Interviewer: The target is an HTH asnC-type domain-containing protein, with this sequence: MPKNMDHFDQKILRALQNDASLSQRELADRVGLSQNACWRRVQALRERKVITGQTVRLDPERLGLGLTVFVMVRTRHHSREWLQKFRMIVMGIPNVIDFYRIAGDYDYMLKIMSEDMNAFDAIYQRIIEQIELDSITSYITMEAIASNRDLPVC

The starting design is an 86-residue minibinder: SDNDLHVNVEVIGEIVYADIDGEKQSMSLEDFADLFKELTKNYGPRLKVAMTVYSFKKAVNKFVDEQIKAAKKHGADFSLKYVWDH

This is the structural model for those sequences.
Amino acid sequence: MPKNMDHFDQKILRALQNDASLSQRELADRVGLSQNACWRRVQALRERKVITGQTVRLDPERLGLGLTVFVMVRTRHHSREWLQKFRMIVMGIPNVIDFYRIAGDYDYMLKIMSEDMNAFDAIYQRIIEQIELDSITSYITMEAIASNRDLPVC
Amino acid sequence: SDNDLHVNVEVIGEIVYADIDGEKQSMSLEDFADLFKELTKNYGPRLKVAMTVYSFKKAVNKFVDEQIKAAKKHGADFSLKYVWDH
């Protein structure tokens, strides 16, 4: 069965992605529901794990994280044991914001945020000194034109 | 375009190998940094730079940070990657 999500559910999700601090009343008014009806829909969306939580957004520049690097990793090692070790090493580095296993010429992609090239170098050294890799190609971003945009809800 | 300046750069060790509109030359990190400041100032967005760096060293890292700042200051079209093979 497809997900049972109507236009009110979609309005709720769009509104909450834009501003999760809306009161129950404000949210209900925006989507055109009674407070009780809106509340029940939100609880159903949470129970179904469509809404997985809420957080705050932070400005990387004000945190001193002015450098963003996309790191492409290739490895000759494909065992479960190697992968578990690699995952543990990477997940132990808080500057790794995103971690993907990918298909193609590279095996993994990391998004790393740091202060400058010296800070990035230190993170890079932490990874390579703990595990054997075939090659690493790092792409330095010059500008974050758009990042962490809301997910589309039709 | 014909008005754009195209620069392709490889940094190997602490030597810069630059191809500036087809004219190939090598120079120190310092000499390239001085040249790049003038190029970014004079060309701004018309400067199209591709830089590939093959080593992490303090001098190179500092150099790279400086080139990033210069490119941003004047709006140069600057792409940069680090490559390391074992």

How does it sit on the target?

Designer: Its fifth strand pairs with a target strand. Binder L80, Y82 and W84, and H86 just beyond them, form backbone hydrogen bonds with target I140, S138, I136 and D134, respectively. The binder's second helix lies against target M117 and M142, while its loop residue F56 rests on target F120, D121 and Y124. These structures and all effects on binding are a prediction model's presumably sensible estimates, not measurements.

Interviewer: What does V83M do in the binder's fifth strand?

Designer: It is predicted to be tolerated, with no real change. Valine only grazes target I136 and T137, and the longer methionine does the same. The working design, meaning the best so far and the basis for each mutant, keeps V83.

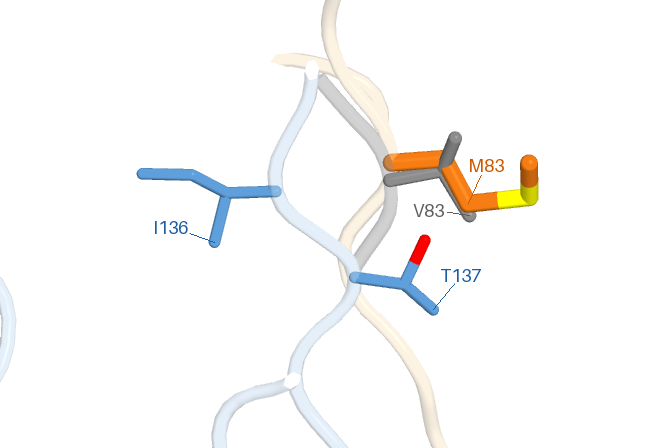
V83M beside target I136 and T137, with the old side chain in gray, the new one in orange and target residues in blue. Dashes in these pictures mark polar contacts in a single prediction; the text counts only contacts that most of the models share.

Interviewer: And I68F, in the second helix?

Designer: That mutant is expected to be a weaker binder. Isoleucine sits against target M142, whereas with phenylalanine the binder cannot be placed reliably. The ring may be too bulky for the spot. I68 stays.

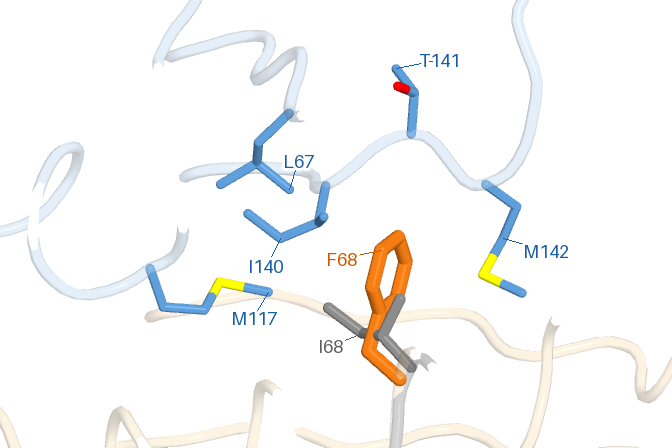
I68F with target L67, M117, I140 and M142.

Interviewer: How does D65Y fare on the same helix?

Designer: It is predicted to be damaging, so D65 remains. Although the aspartate lies near the like charge of target D116, it touches target M117 and hydrogen-bonds to its backbone. The tyrosine mutant has no dependable pose, but losing that bond may cost more than removing the repulsion gains.

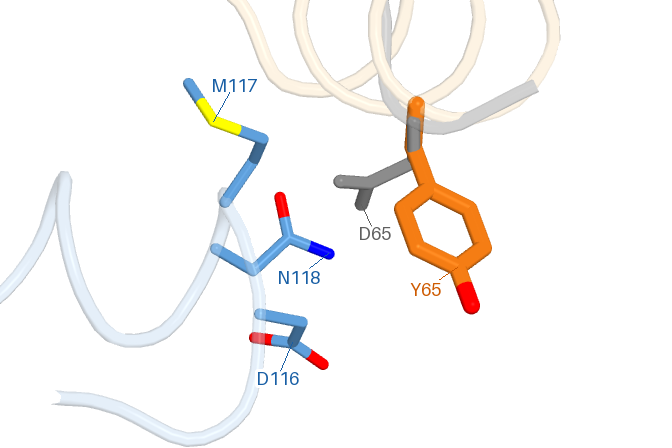
D65Y near target D116, M117 and N118.

Interviewer: What about H86N, at the binder's C-terminus?

Designer: This mutation is predicted to be advantageous, and it enters the working design. Asparagine keeps histidine's backbone pairing with target D134, settles against that residue and adds a hydrogen bond to the backbone of target L133. A compact amide seems well suited to the backbone groups where the target's loop meets its strand.

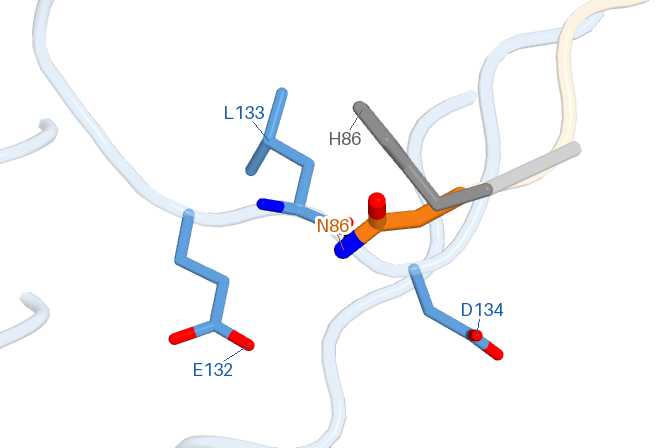
H86N beside target E132, L133 and D134.

Interviewer: What happens with N86M?

Designer: A weaker binder is expected, and N86 is kept. Methionine retains only the backbone pairing with target D134, and binder W84 also loses contact with target L133 and S135. Methionine's side chain cannot donate a hydrogen bond, so I infer that the amide helps hold this end of the strand in place.

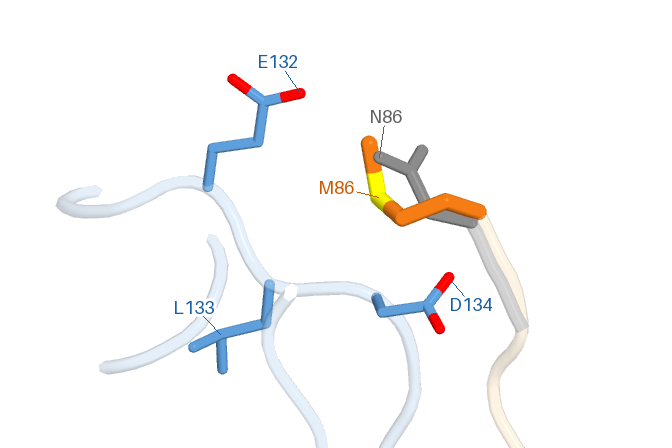
N86M beside target E132, L133 and D134.

Interviewer: How about F56I, in the binder's loop?

Designer: It is predicted to be damaging. Phenylalanine covers F120, D121 and Y124 on the target helix, and with isoleucine no trustworthy arrangement of the complex emerges. A branched side chain probably cannot replace the broad face of the ring. F56 stays.

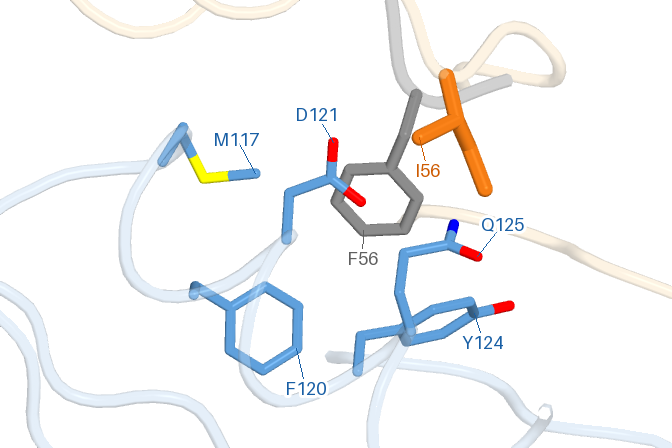
F56I with target M117, F120, D121 and Y124.

Interviewer: What does the charge reversal D85K do in the fifth strand?

Designer: The mutant is expected to be a stronger binder, so K85 joins N86 in the working design. Both aspartate and lysine merely brush target D134 and S135, so the contacts don't explain it. Replacing a negative charge with a positive one near the acidic D134 is a plausible reason.

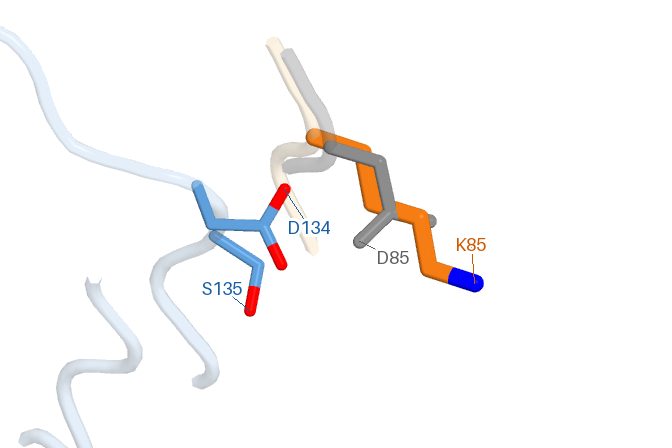
D85K next to target D134 and S135.

Interviewer: And V64G, in the second helix?

Designer: That is predicted to be tolerated, leaving things about level. Valine touches target M117, while glycine makes no lasting contact with the target, which suggests that valine contributes little here. With nothing gained, the working design retains V64.

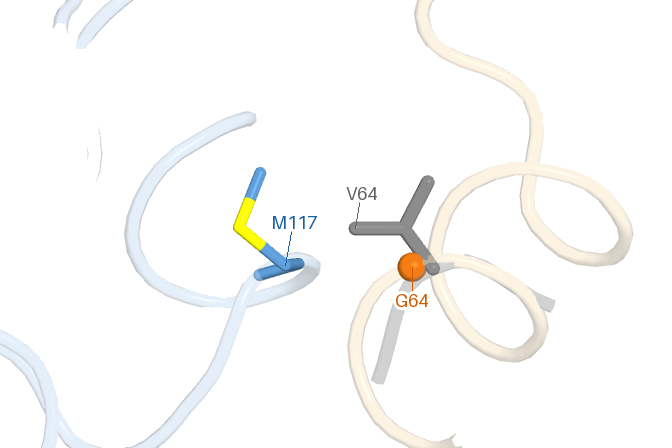
V64G beside target M117.

Interviewer: What does F56I do now that K85 is present?

Designer: It is again expected to give a weaker binder and is left out. Here the isoleucine can be placed: it reaches target D121 and Y124 but misses F120, which phenylalanine touches. That supports the idea that the ring is needed to span this aromatic patch.

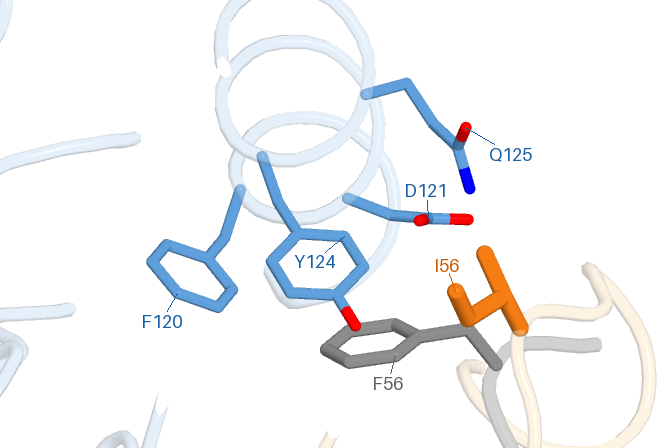
F56I with target F120, D121, Y124 and Q125.

Interviewer: What is the prediction for L80Y, in the fifth strand?

Designer: It is predicted to be severely damaging. Leucine pairs with the backbone of target I140 and also nestles against that residue, while the tyrosine mutant has no reliable docked position. A long ring with a polar tip may not fit this hydrophobic spot. L80 is kept.

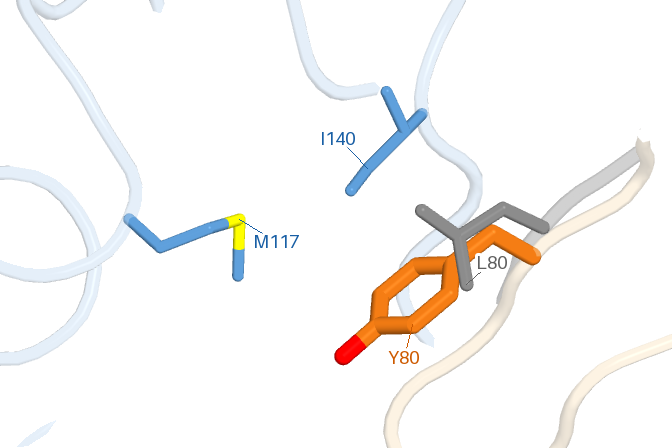
L80Y near target M117 and I140.

Interviewer: Back on the second helix, what about N61H?

Designer: The expectation is a weaker binder, so N61 stays. Asparagine lies against target M117 and hydrogen-bonds to target N118 and D121; histidine simply touches D121. Binder K81 gains contact with target T137, but binder F56 loses target F120 and D121. The amide's bonds may help position the neighbouring loop as well.

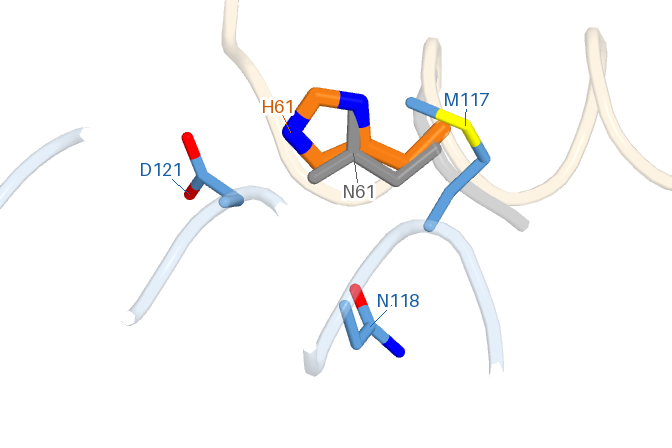
N61H among target M117, N118 and D121.

Interviewer: And N61M?

Designer: This mutant is expected to be a much weaker binder and is set aside. Methionine keeps the contact with target M117 but forms none of asparagine's hydrogen bonds. Binder F56 also loses target F120, and binder D65 and N86 lose their bonds to the backbone of target M117 and L133. Hydrophobic contact alone apparently cannot keep the binder seated the same way.

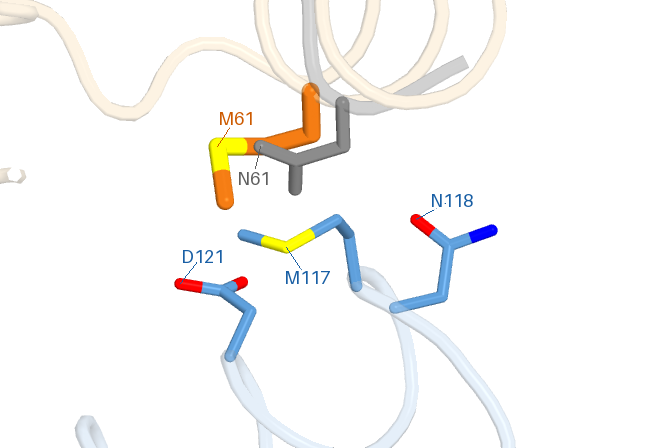
N61M among target M117, N118 and D121.

Interviewer: How does D65F compare with the working design?

Designer: It is predicted to be damaging, and D65 is retained. Phenylalanine gives up aspartate's bond to the target M117 backbone and finds no stable contact of its own. Binder K81 picks up target T137, but binder N61 loses its contact with M117 and its bond to target N118. Together with D65Y, this suggests that a short hydrogen-bond acceptor fits better than a ring.

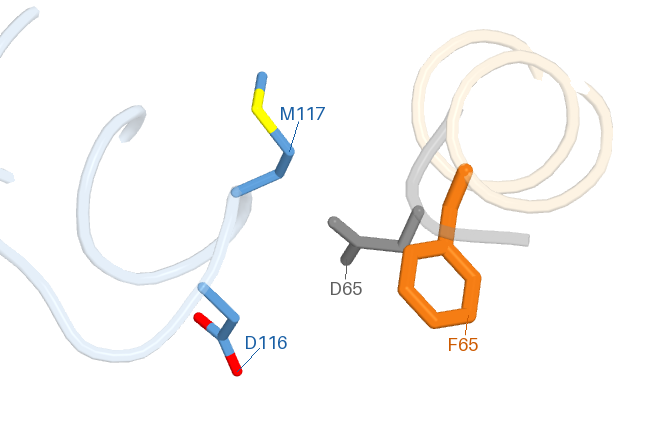
D65F beside target D116 and M117.

Interviewer: What comes of Y82H, in the fifth strand?

Designer: A stronger binder is expected, and H82 is carried forward with K85 and N86. Histidine preserves the backbone pairing with target S138 but drops tyrosine's contacts with target M117 and I140, while binder D65 comes to rest against target D116. The contacts don't readily explain the gain, though a smaller ring might let the helix settle more comfortably.

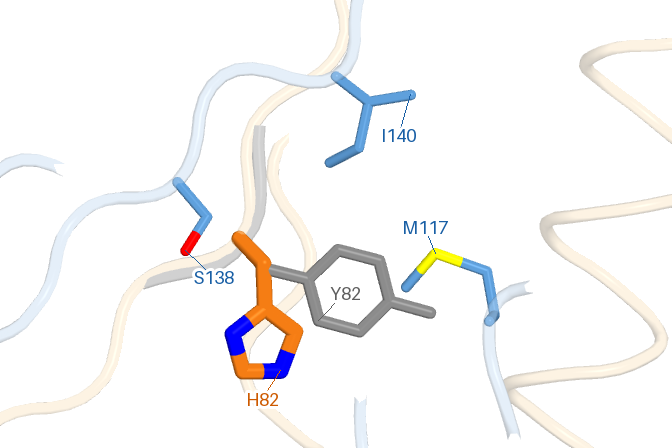
Y82H with target M117, S138 and I140.

Interviewer: What does N61F do in that setting?

Designer: It is predicted to be highly damaging, so N61 remains. Asparagine here touches target M117 and N118 and hydrogen-bonds to N118 and D121. Phenylalanine touches M117 and D121 without those bonds. Binder F56 loses target F120 and D121, and binder I68 loses target M142. As with histidine and methionine, the missing amide looks like the cause.

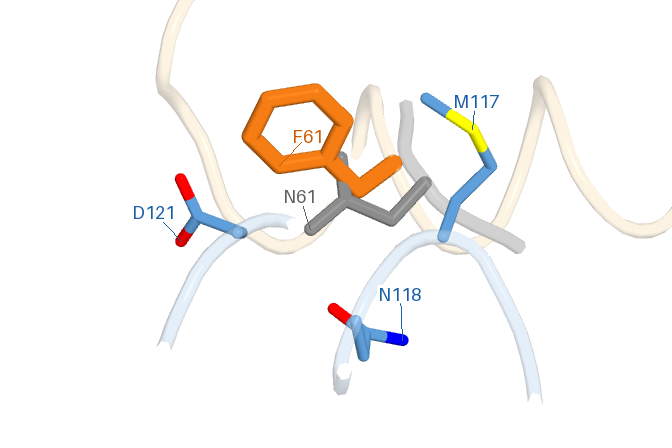
N61F among target M117, N118 and D121.

Interviewer: And the charge reversal K81E, in the fifth strand?

Designer: That mutant is expected to be a weaker binder, and K81 stays. Lysine and glutamate both lie against target Y139, so the contacts offer no explanation. Extra negative charge may be unwelcome at a site that already has several acidic residues.

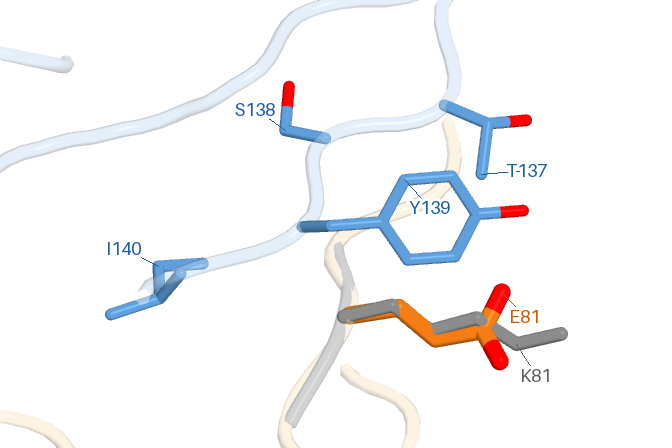
K81E alongside target T137, S138, Y139 and I140.

Interviewer: What about H82E?

Designer: The mutation is predicted to be damaging, so H82 is kept. Glutamate maintains the backbone pairing with target S138 and adds contact with target M117. However, binder F56 loses target F120, binder N61 loses its bond to target D121, and binder D65 no longer rests against target D116. A carboxylate here may unsettle how the binder meets that acidic stretch.

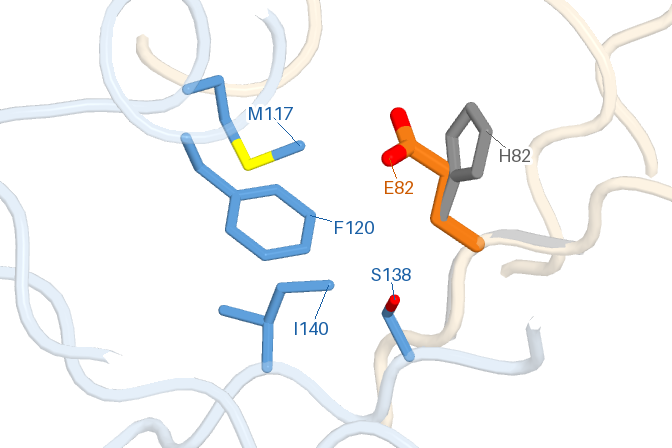
H82E with target M117, F120, S138 and I140.

Interviewer: How does I68N fare in the second helix?

Designer: A far weaker binder is expected, and I68 remains. Isoleucine offers target M142 a hydrophobic surface, while the asparagine mutant cannot be docked with any certainty. Taken with I68F, this suggests that the position needs a side chain that is both nonpolar and moderate in size.

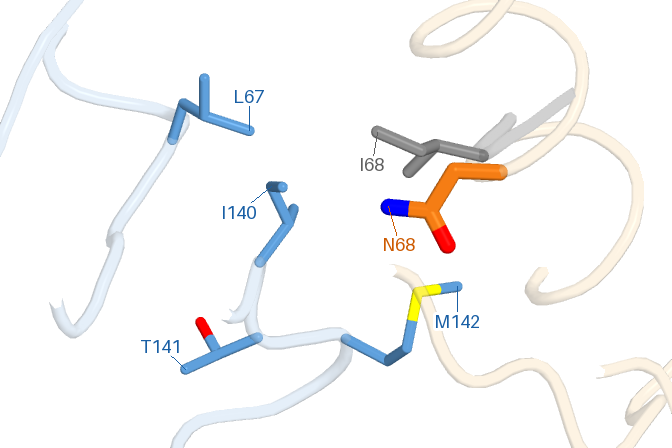
I68N, laid onto the earlier design's pose, with target L67, I140, T141 and M142.

Interviewer: Which design comes out best overall?

Designer: The one carrying Y82H, D85K and H86N. It is expected to be a much stronger binder than the start, and its interface is predicted with confidence. Its sequence is: SDNDLHVNVEVIGEIVYADIDGEKQSMSLEDFADLFKELTKNYGPRLKVAMTVYSFKKAVNKFVDEQIKAAKKHGADFSLKHVWKN

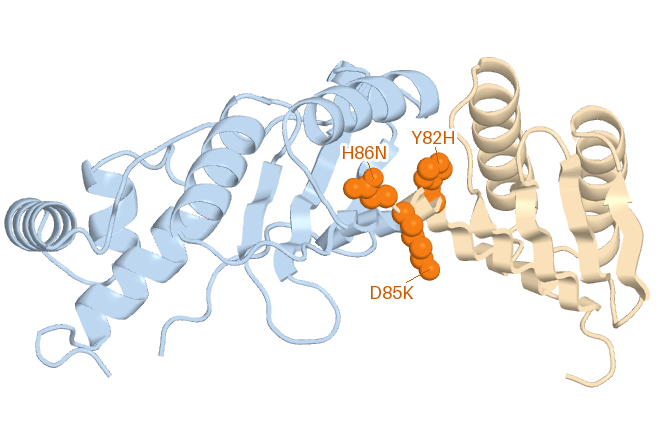
The whole final complex, with the target in pale blue, the binder in pale orange and the side chains changed by Y82H, D85K and H86N as orange spheres.

Interviewer: So what does this target want from a binder?

Designer: The predictions favor a strand that pairs with target D134 through I140, using binder positions 80, 82, 84 and 86. They prefer leucine at 80, histidine at 82 and asparagine at 86, with lysine rather than an acid at 81 and 85. Binder W84 lies among target Y124, I128, L133, S135 and I136 and hydrogen-bonds to Y124, although no mutant tests its importance.

Beside that strand, they favor the binder's aromatic F56 against the target helix, its short polar N61 and D65 for hydrogen bonds around target M117, N118 and D121, and its aliphatic I68 against target M142. Binder positions 64 and 83 appear more forgiving. The changes to avoid are bulky rings at 65, 68 or 80, a polar side chain at 68, glutamate at 81 or 82, and loss of the ring at 56 or the amides at 61 and 86.